Substitutions in a nanobody against a bacterial FeoA-like protein

The target was a bacterial ferrous iron transporter FeoA-like domain-containing protein.

Target sequence: MQMTMDELTVGQKGAVKAINAPKQLKRRLMDMGFTKGVGVEVVKMAPMGDPMEVSLRGYHLCLRKAEARAIELR

Starting nanobody, numbered sequentially rather than by an antibody scheme: QLQLVESGGGLVQAGGSLRLSCTASGSTIGMGWFRQGPGKEREFVAYISWLFDSIYYADSVKGRFTISRDNAKNTLYLQMNSLKSEDTAVYYCAAQDARGSPYLVWGKGTRVTVSS

In silico complex, binder last:
């Protein structure tokens, strides 16, 4: 069963398997640290489920549901 | 196109204080500070999200630095107290655009030098 980051709920963690996105978005997500094997966690979620606050590599950022959908987890 | 302008850097003696400012040209969902010291990689300092009411600090600055904002002026502040020589760096403002891009937009940086 293939899981993507948009399917995680608050407090759940995952590890990046792949980025399935057009070249520009894939590059930006990878440059921000979403690379194979990196641990990620959903820390908070906006009431409508978009965006989410996530953590990776010791820092936090906001992530849109559409971008999280591109991040395949192991 | 979001733009960030930092100010407030300068020379200060160890133990002193300094306040950095960063003004954003457009709507943001969160802003933060990173820094790059001599011969080092850029590192996280502090982040505040008004969307989630979240505040995070790097361990090395907790208790000494305070991040805050003035919503009316679209301006982020970093109050730096009890400065150490290790705090010498170029400080960069970073923000996430409210239009939903995941990437961080960066300012040009403001230099802080802490002398003995």
């Amino acid at each position: 069963m293939q899981m993507t980051m948009d399917e995680l709920t608050v407090g759940q963690k995952g590890a990046v398997k792949a980025i399935n996105a057009p070249k520009q978005l894939k590059r930006r997500l990878m440059d921000m640290g979403f690379t194979k094997g990196v641990g990620v966690e959903v820390v908070k979620m906006a009431p409508m489920g978009d965006p989410m606050e996530v953590s990776l590599r010791g820092y936090h950022l906001c992530l849109r549901k559409a971008e999280a959908r591109a991040i395949e987890l192991r | 196109q979001l733009q960030l302008v930092e100010s407030g850097g300068g020379l200060v003696q160890a133990g002193g204080s300094l306040r950095l400012s960063c003004t954003a040209s457009g709507s943001t969902i969160g802003m933060g500070w990173f820094r790059q010291g001599p011969g080092k990689e850029r590192e996280f300092v502090a982040y505040i999200s008004w969307l989630f009411d979240s505040i995070y600090y790097a361990d090395s600055v907790k208790g000494r630095f305070t991040i805050s904002r003035d919503n009316a002026k679209n301006t982020l502040y970093l109050q730096m107290n009890s400065l150490k020589s290790e705090d010498t760096a170029v400080y960069y403002c970073a923000a996430q655009d409210a239009r939903g891009s995941p990437y961080l937009v960066w300012g040009k940086g403001t230099r802080v030098t802490v002398s003995s």

All structures and outcomes here were computed, so every statement about binding is a prediction rather than a measurement.

1. With F52M, the modelled interface deteriorated. The binder's F52 had lain against target K44, M45, A46, P51, M52, E53 and C62, with a backbone hydrogen bond to K44. The methionine design could not be placed reliably, which suggested that a flexible chain was a poor substitute for the flat ring.

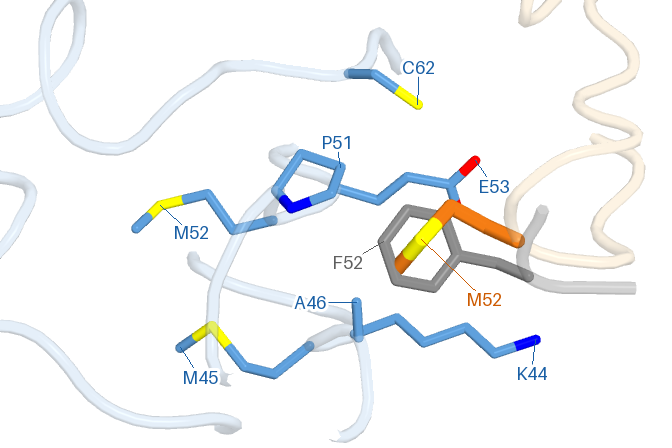
F52M beside target K44, M45, A46 and M52, with the old side chain gray, the new one orange and target residues blue. Dashes in these pictures mark polar contacts in a single prediction; the text follows the consensus of the predictions, so the two can differ.

2. Combining F52K, Y56Q and G100K made the modelled interface deteriorate sharply. Besides the F52 ring, this removed the binder's Y56, which had hydrogen-bonded to target E53 and rested against H60; G100 had only grazed target R64 and E67. No dependable pose emerged, plausibly because both aromatics were gone.

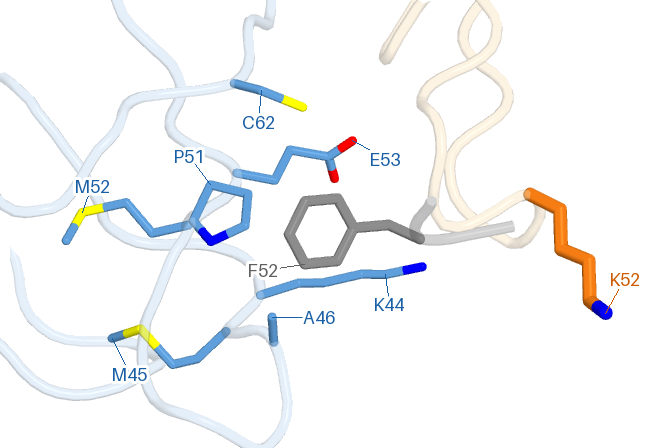
F52K laid onto the parent's pose, among target K44, M45, M52 and E53.

3. The modelled interface deteriorated with S54G alone. The serine had hydrogen-bonded to target K44 and E53. Glycine has no hydroxyl and loosens the backbone, and either effect could explain why the binder's placement became uncertain.

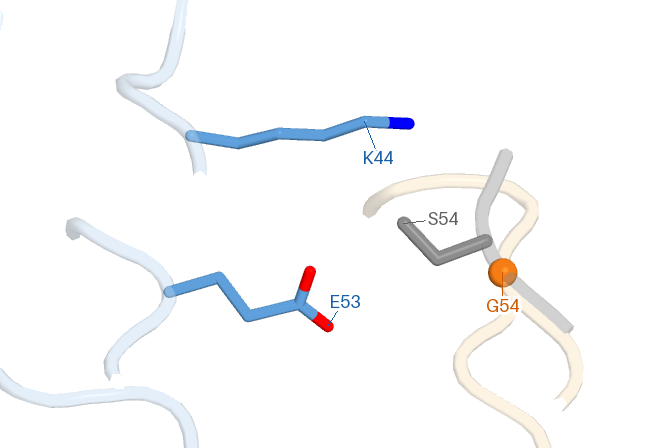
S54G with target K44 and E53.

4. Y56H, G100Q and P102V together caused the modelled interface to deteriorate. In the parent sequence, Y56 had engaged target E53 and H60, P102 had sat against target L29 and E67, and G100 had made little contact. Without a trustworthy pose, the new contacts were unknown, and no substitution could be singled out.

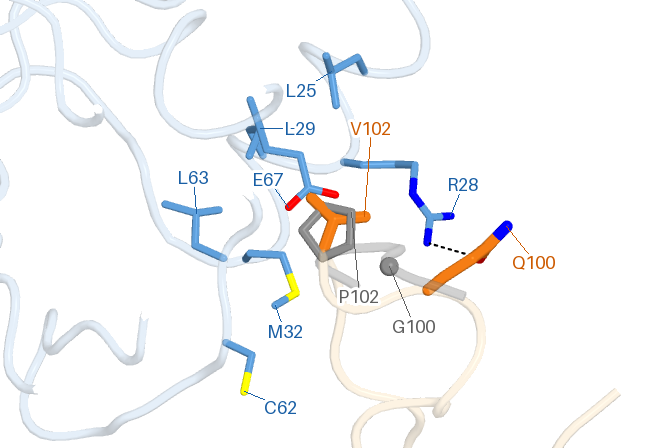
P102V and G100Q near target L25, R28, L29 and E67.

5. After Q96V, the modelled interface deteriorated. The glutamine had lain along target L61 and C62 and hydrogen-bonded to the C62 backbone. Valine is shorter and lacks the amide, a likely reason that the design found no convincing pose.

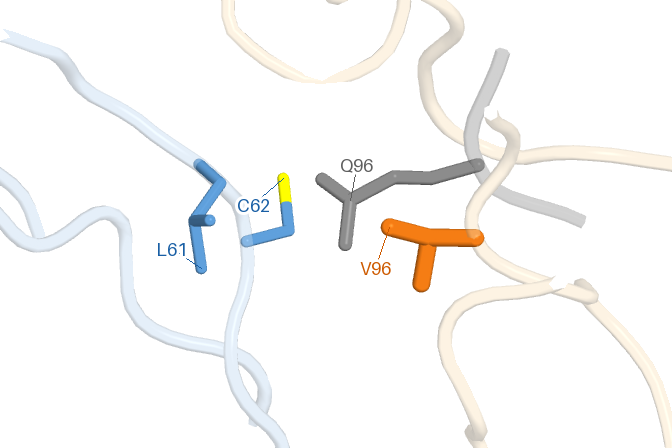
Q96V beside target L61 and C62.

6. L51I left the modelled interface essentially unchanged. Either isomer touched target P51, as expected of similarly sized hydrophobic side chains. The binder's Y47 gained contact with target L61 without evident benefit, and the starting nanobody remained the parent sequence.

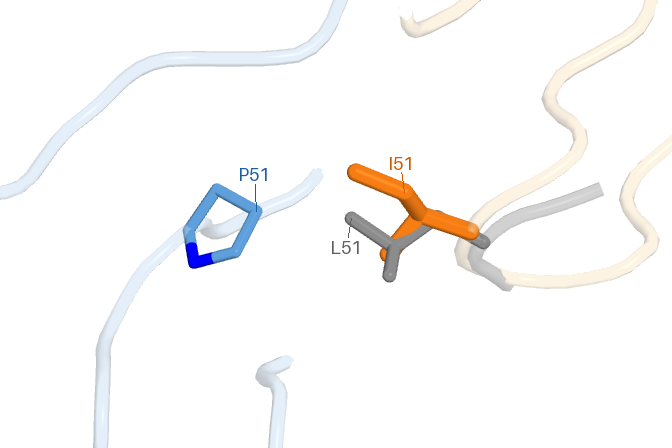
Binder substitution L51I next to target P51.

7. S49N improved the modelled interface. Serine and asparagine both only brushed target E53 and C62, and the binder's F52 lost its contact with target P51, so the contacts did not explain the gain. This design became the parent sequence.

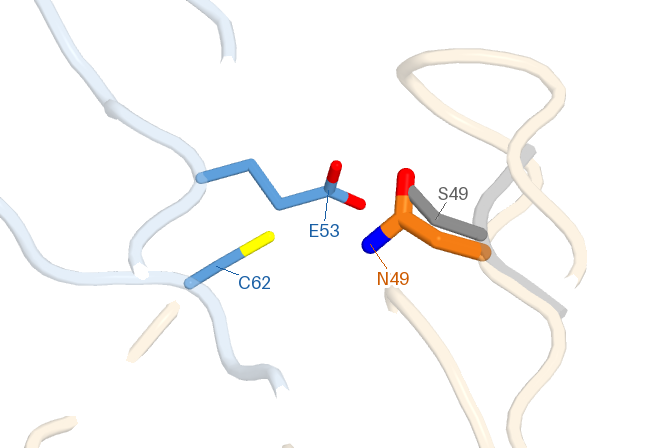
S49N with target E53 and C62.

8. A large deterioration of the modelled interface followed S54G, P102L and L104F. L102 traded the proline's packing against target L25 and E67 for C62, L63 and R64, plus a backbone hydrogen bond to E67. F104 settled against target M32 and L61, where leucine had only skimmed M32 and Y59. However, G54 lost the hydrogen bonds to target K44 and E53, which probably contributed, given design 3.

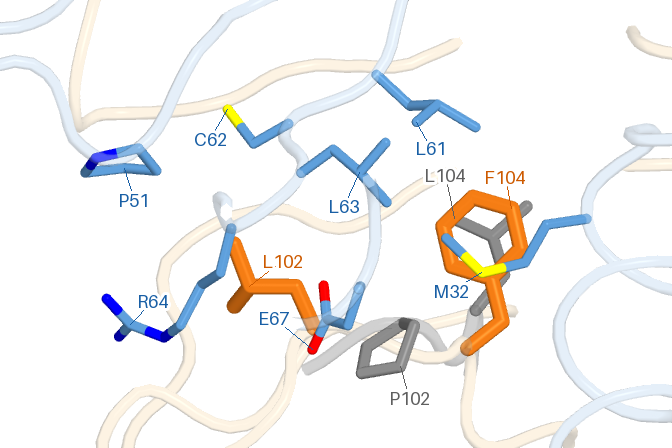
P102L and L104F among target M32, L61, C62, R64 and E67.

9. With N49T, Y56N and L104I, the modelled interface deteriorated markedly. T49 gained a hydrogen bond to target E53 and contact with L61 and C62, while I104 reached target M32 and L61. Yet N56 no longer bonded to target E53, binder Y47 left target H60, and binder S54 lost its bond to target K44. These losses apparently outweighed the added packing.

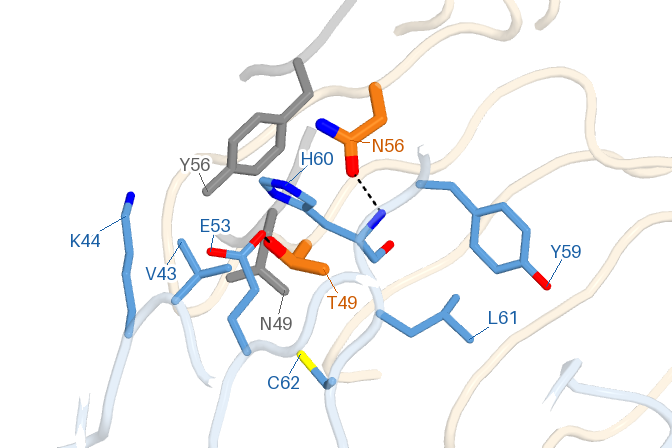
Y56N and N49T facing target K44, E53, H60 and L61.

10. The modelled interface deteriorated under Y56R, R99I and Y103R. R56 stayed against target H60 but hydrogen-bonded to the G58 backbone instead of E53, and binder Y47 and S54 again lost target H60 and K44, respectively. I99 gave up a faint contact with target R64, and R103 put a positive charge beside target R28. Disruption around E53 and charge repulsion were both possible causes.

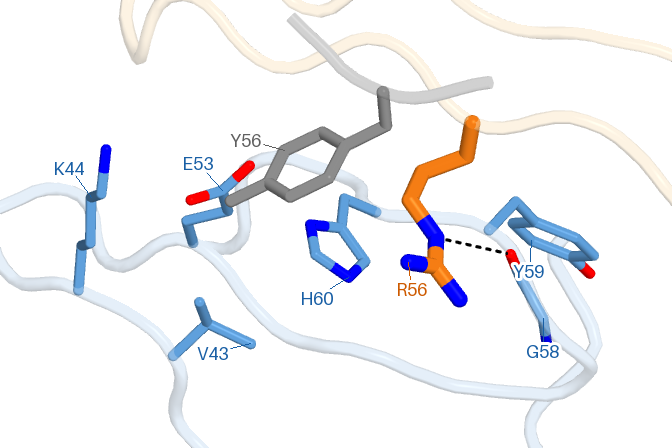
Y56R near target E53, G58 and H60.

11. F52V, Y56N and Y103W made the modelled interface deteriorate severely, leaving no reliable pose. Valine was probably too small to cover the target's K44, M45, A46 and M52 as F52 had, and asparagine too short to replace Y56 at target E53. The effect of enlarging Y103, which had leaned on target R28, could not be separated.

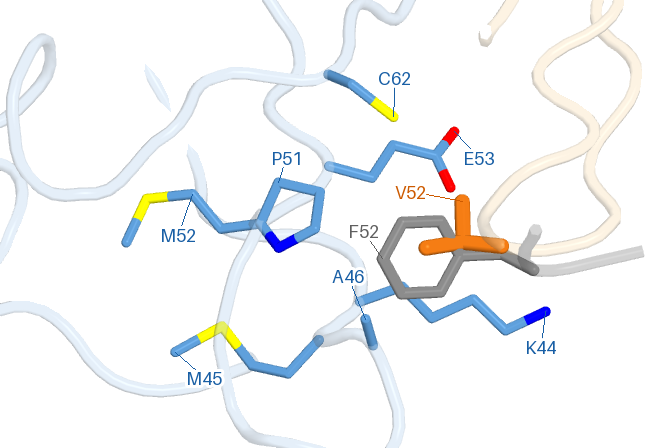
F52V with target K44, M45, A46 and M52.

12. For F52R, Q96Y and R99Y, the modelled interface deteriorated greatly. The design put a charge into the largely hydrophobic F52 site and removed the Q96 amide that had bonded to the target's C62 backbone. Its placement was uncertain, but those changes seemed likelier causes than the loss of R99, which had scarcely reached target R64.

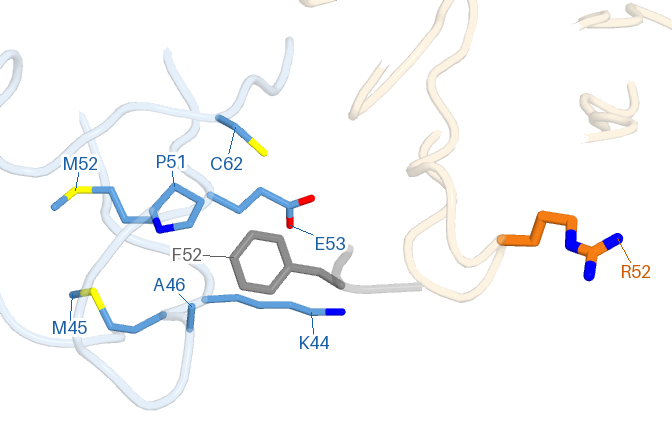
F52R superimposed on the parent's pose, beside target K44, M45, M52 and E53.

13. The modelled interface improved with L51I, G100D and Y103K, and all three entered the parent sequence. I51 kept target P51 and added C62, a residue that binder N49 also gained and binder I29 lost. K103 lay against target R28 as the tyrosine had, while position 100 shifted its light contact from target R64 to R28. An acid near that arginine may have helped, although it was not tested alone.

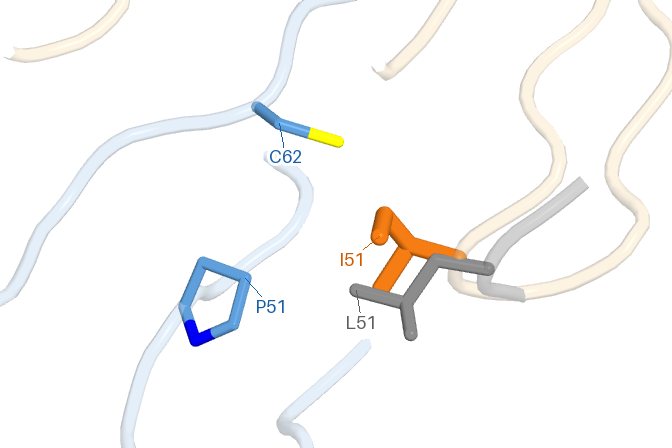
L51I beside target P51 and C62.

14. F52W caused the modelled interface to deteriorate. Tryptophan kept most of the phenylalanine's contacts and added target P51, but both it and binder I51 lost target C62. The larger ring may have shifted the loop, implying that shape mattered as well as aromatic character.

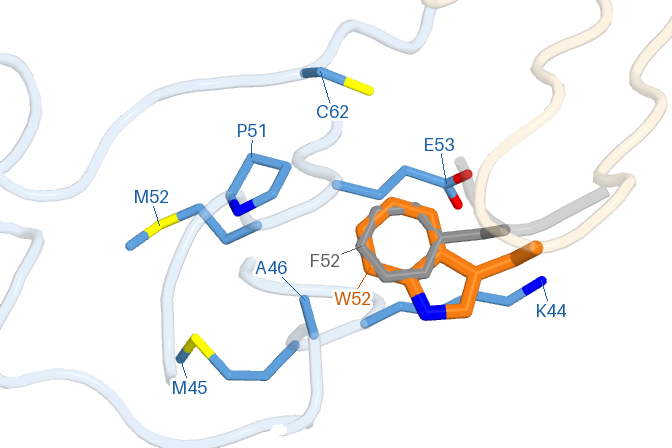
F52W among target M45, P51, M52 and C62.

15. G30S, N49I and W50F improved the modelled interface and were carried forward. In the parent sequence, N49 had hydrogen-bonded to target E53 and touched C62; I49 instead nestled against E53, H60 and L61. Positions 30 and 50 had no consistent target contact before or after. Elsewhere, binder P102 gained a backbone hydrogen bond to target R28, and binder I29 regained target C62 as I51 lost it. Hydrophobic packing at 49 was a plausible contributor, though indirect effects of the other substitutions remained possible.

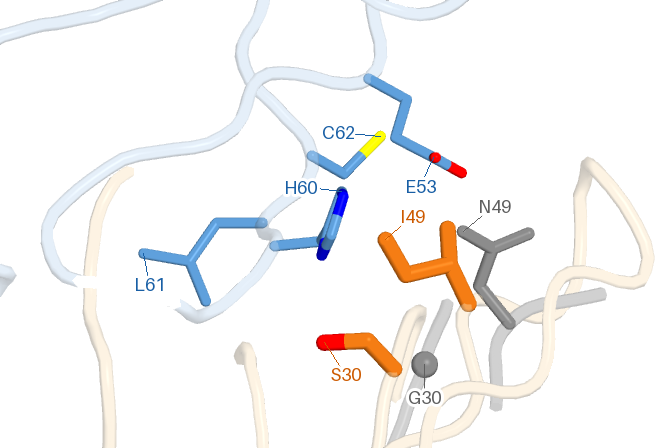
N49I and G30S, shown with target E53, H60, L61 and C62.

16. With I29P, I51L and F52M, the modelled interface deteriorated steeply, and no credible pose remained. I29 had touched target C62, I51 target P51, and F52 the patch around target M45. F52M had already been unfavorable alone, and proline may have added backbone strain.

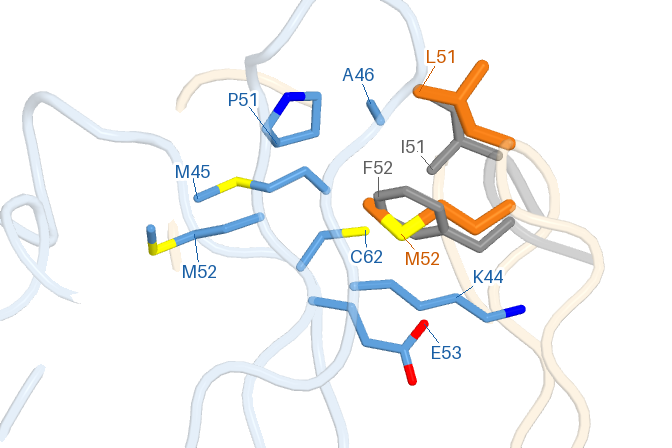
F52M and I51L near target M45, A46, P51 and M52.

17. I49S, S101R and P102S brought a major deterioration of the modelled interface. S49 gave up the isoleucine's packing against target E53, H60 and L61. R101 exchanged a hydrogen bond to target E67 for a place beside the like-charged R64. S102 hydrogen-bonded to target R28 and E67 but lost the proline's contacts with L25, L29 and M32. Lost hydrophobic contact and repulsion could both have contributed.

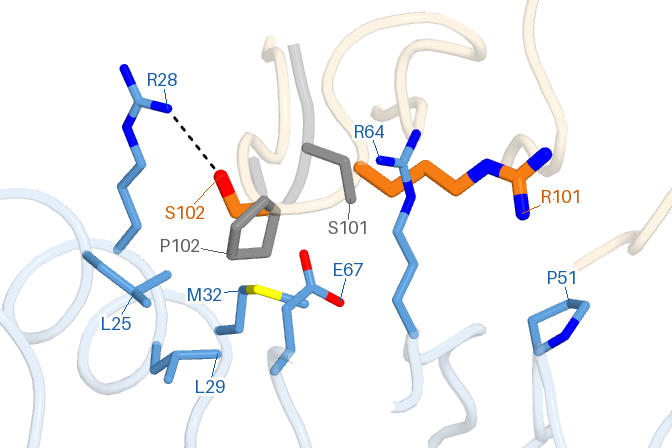
P102S and S101R with target L25, R28, L29, R64 and E67.

18. The modelled interface deteriorated sharply with F52W, D100Q and K103D. W52 touched the same target residues as F52. D103 replaced a like-charge pairing with a salt bridge to target R28, but Q100 lost the existing bridge, and binder P102 lost target L25, L29 and its backbone bond to R28. Moving the acid may have displaced this loop, adding to the cost of tryptophan.

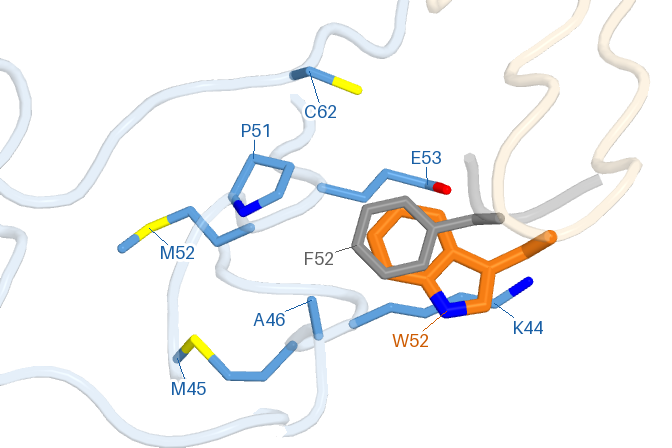
F52W beside target K44, M45, A46 and E53.

19. Q96Y alone made the modelled interface deteriorate greatly. Glutamine had fitted against target L61 and C62 and bonded to the C62 backbone, whereas the tyrosine design could not be placed with confidence. Together with Q96V, this suggested a site suited to a slender side chain with a polar tip.

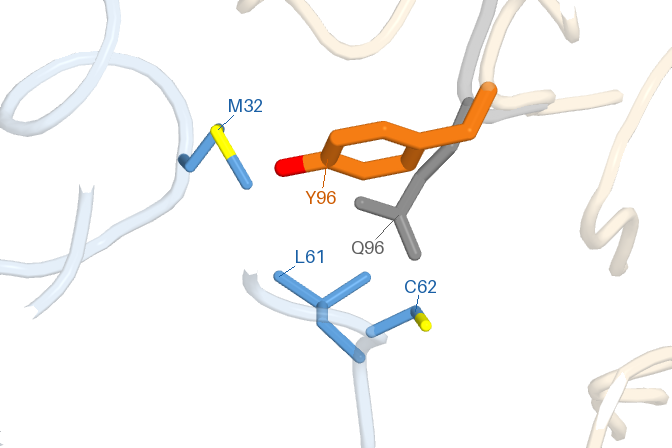
Q96Y overlaid on the parent's pose, near target M32, L61 and C62.

The best sequence overall was design 15, which carried G30S, S49I, W50F, L51I, G100D and Y103K. Its modelled interface was confidently predicted and greatly improved over the start.

Final sequence: QLQLVESGGGLVQAGGSLRLSCTASGSTISMGWFRQGPGKEREFVAYIIFIFDSIYYADSVKGRFTISRDNAKNTLYLQMNSLKSEDTAVYYCAAQDARDSPKLVWGKGTRVTVSS

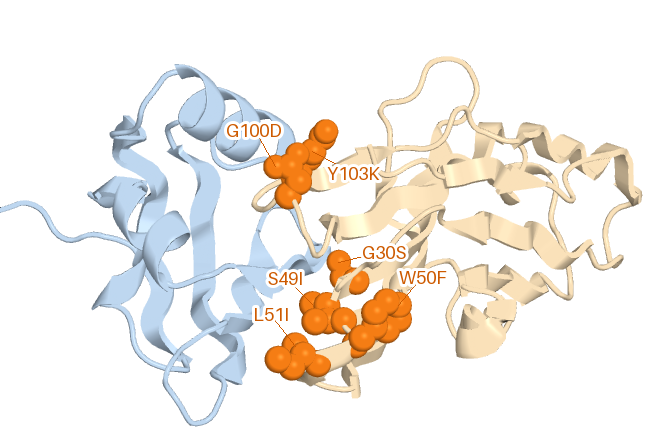
The whole final complex, with the target pale blue, the binder pale orange and side chains that differ from the start as orange spheres.

Along the target's strands and adjoining loop, the predictions favored phenylalanine at binder position 52 to cover target K44, M45, A46, M52 and E53. They also favored keeping the binder's hydrogen-bonding side chains: S54 for target K44 and E53, Q96 for the target's C62 backbone, and Y56 for target E53, although Y56 was only replaced in combinations. Hydrophobic binder residues surrounded these, with I49 and Y47 on target L61, I29 on target C62, isoleucine or leucine at 51 on target P51, and F34 and F44 on target Y59.

On the target's helices, where the evidence came from combined substitutions, the predictions favored an acid at binder position 100 for target R28, a small hydroxyl at 101 for target E67, and proline at 102 against target L25, L29 and M32. They disfavored every tested replacement of F52, S54 and Q96, and designs that gained packing while giving up the hydrogen bonds of S54 or Y56. Positive charge near target R28 or R64 called for caution, although the best design tolerated K103 beside R28.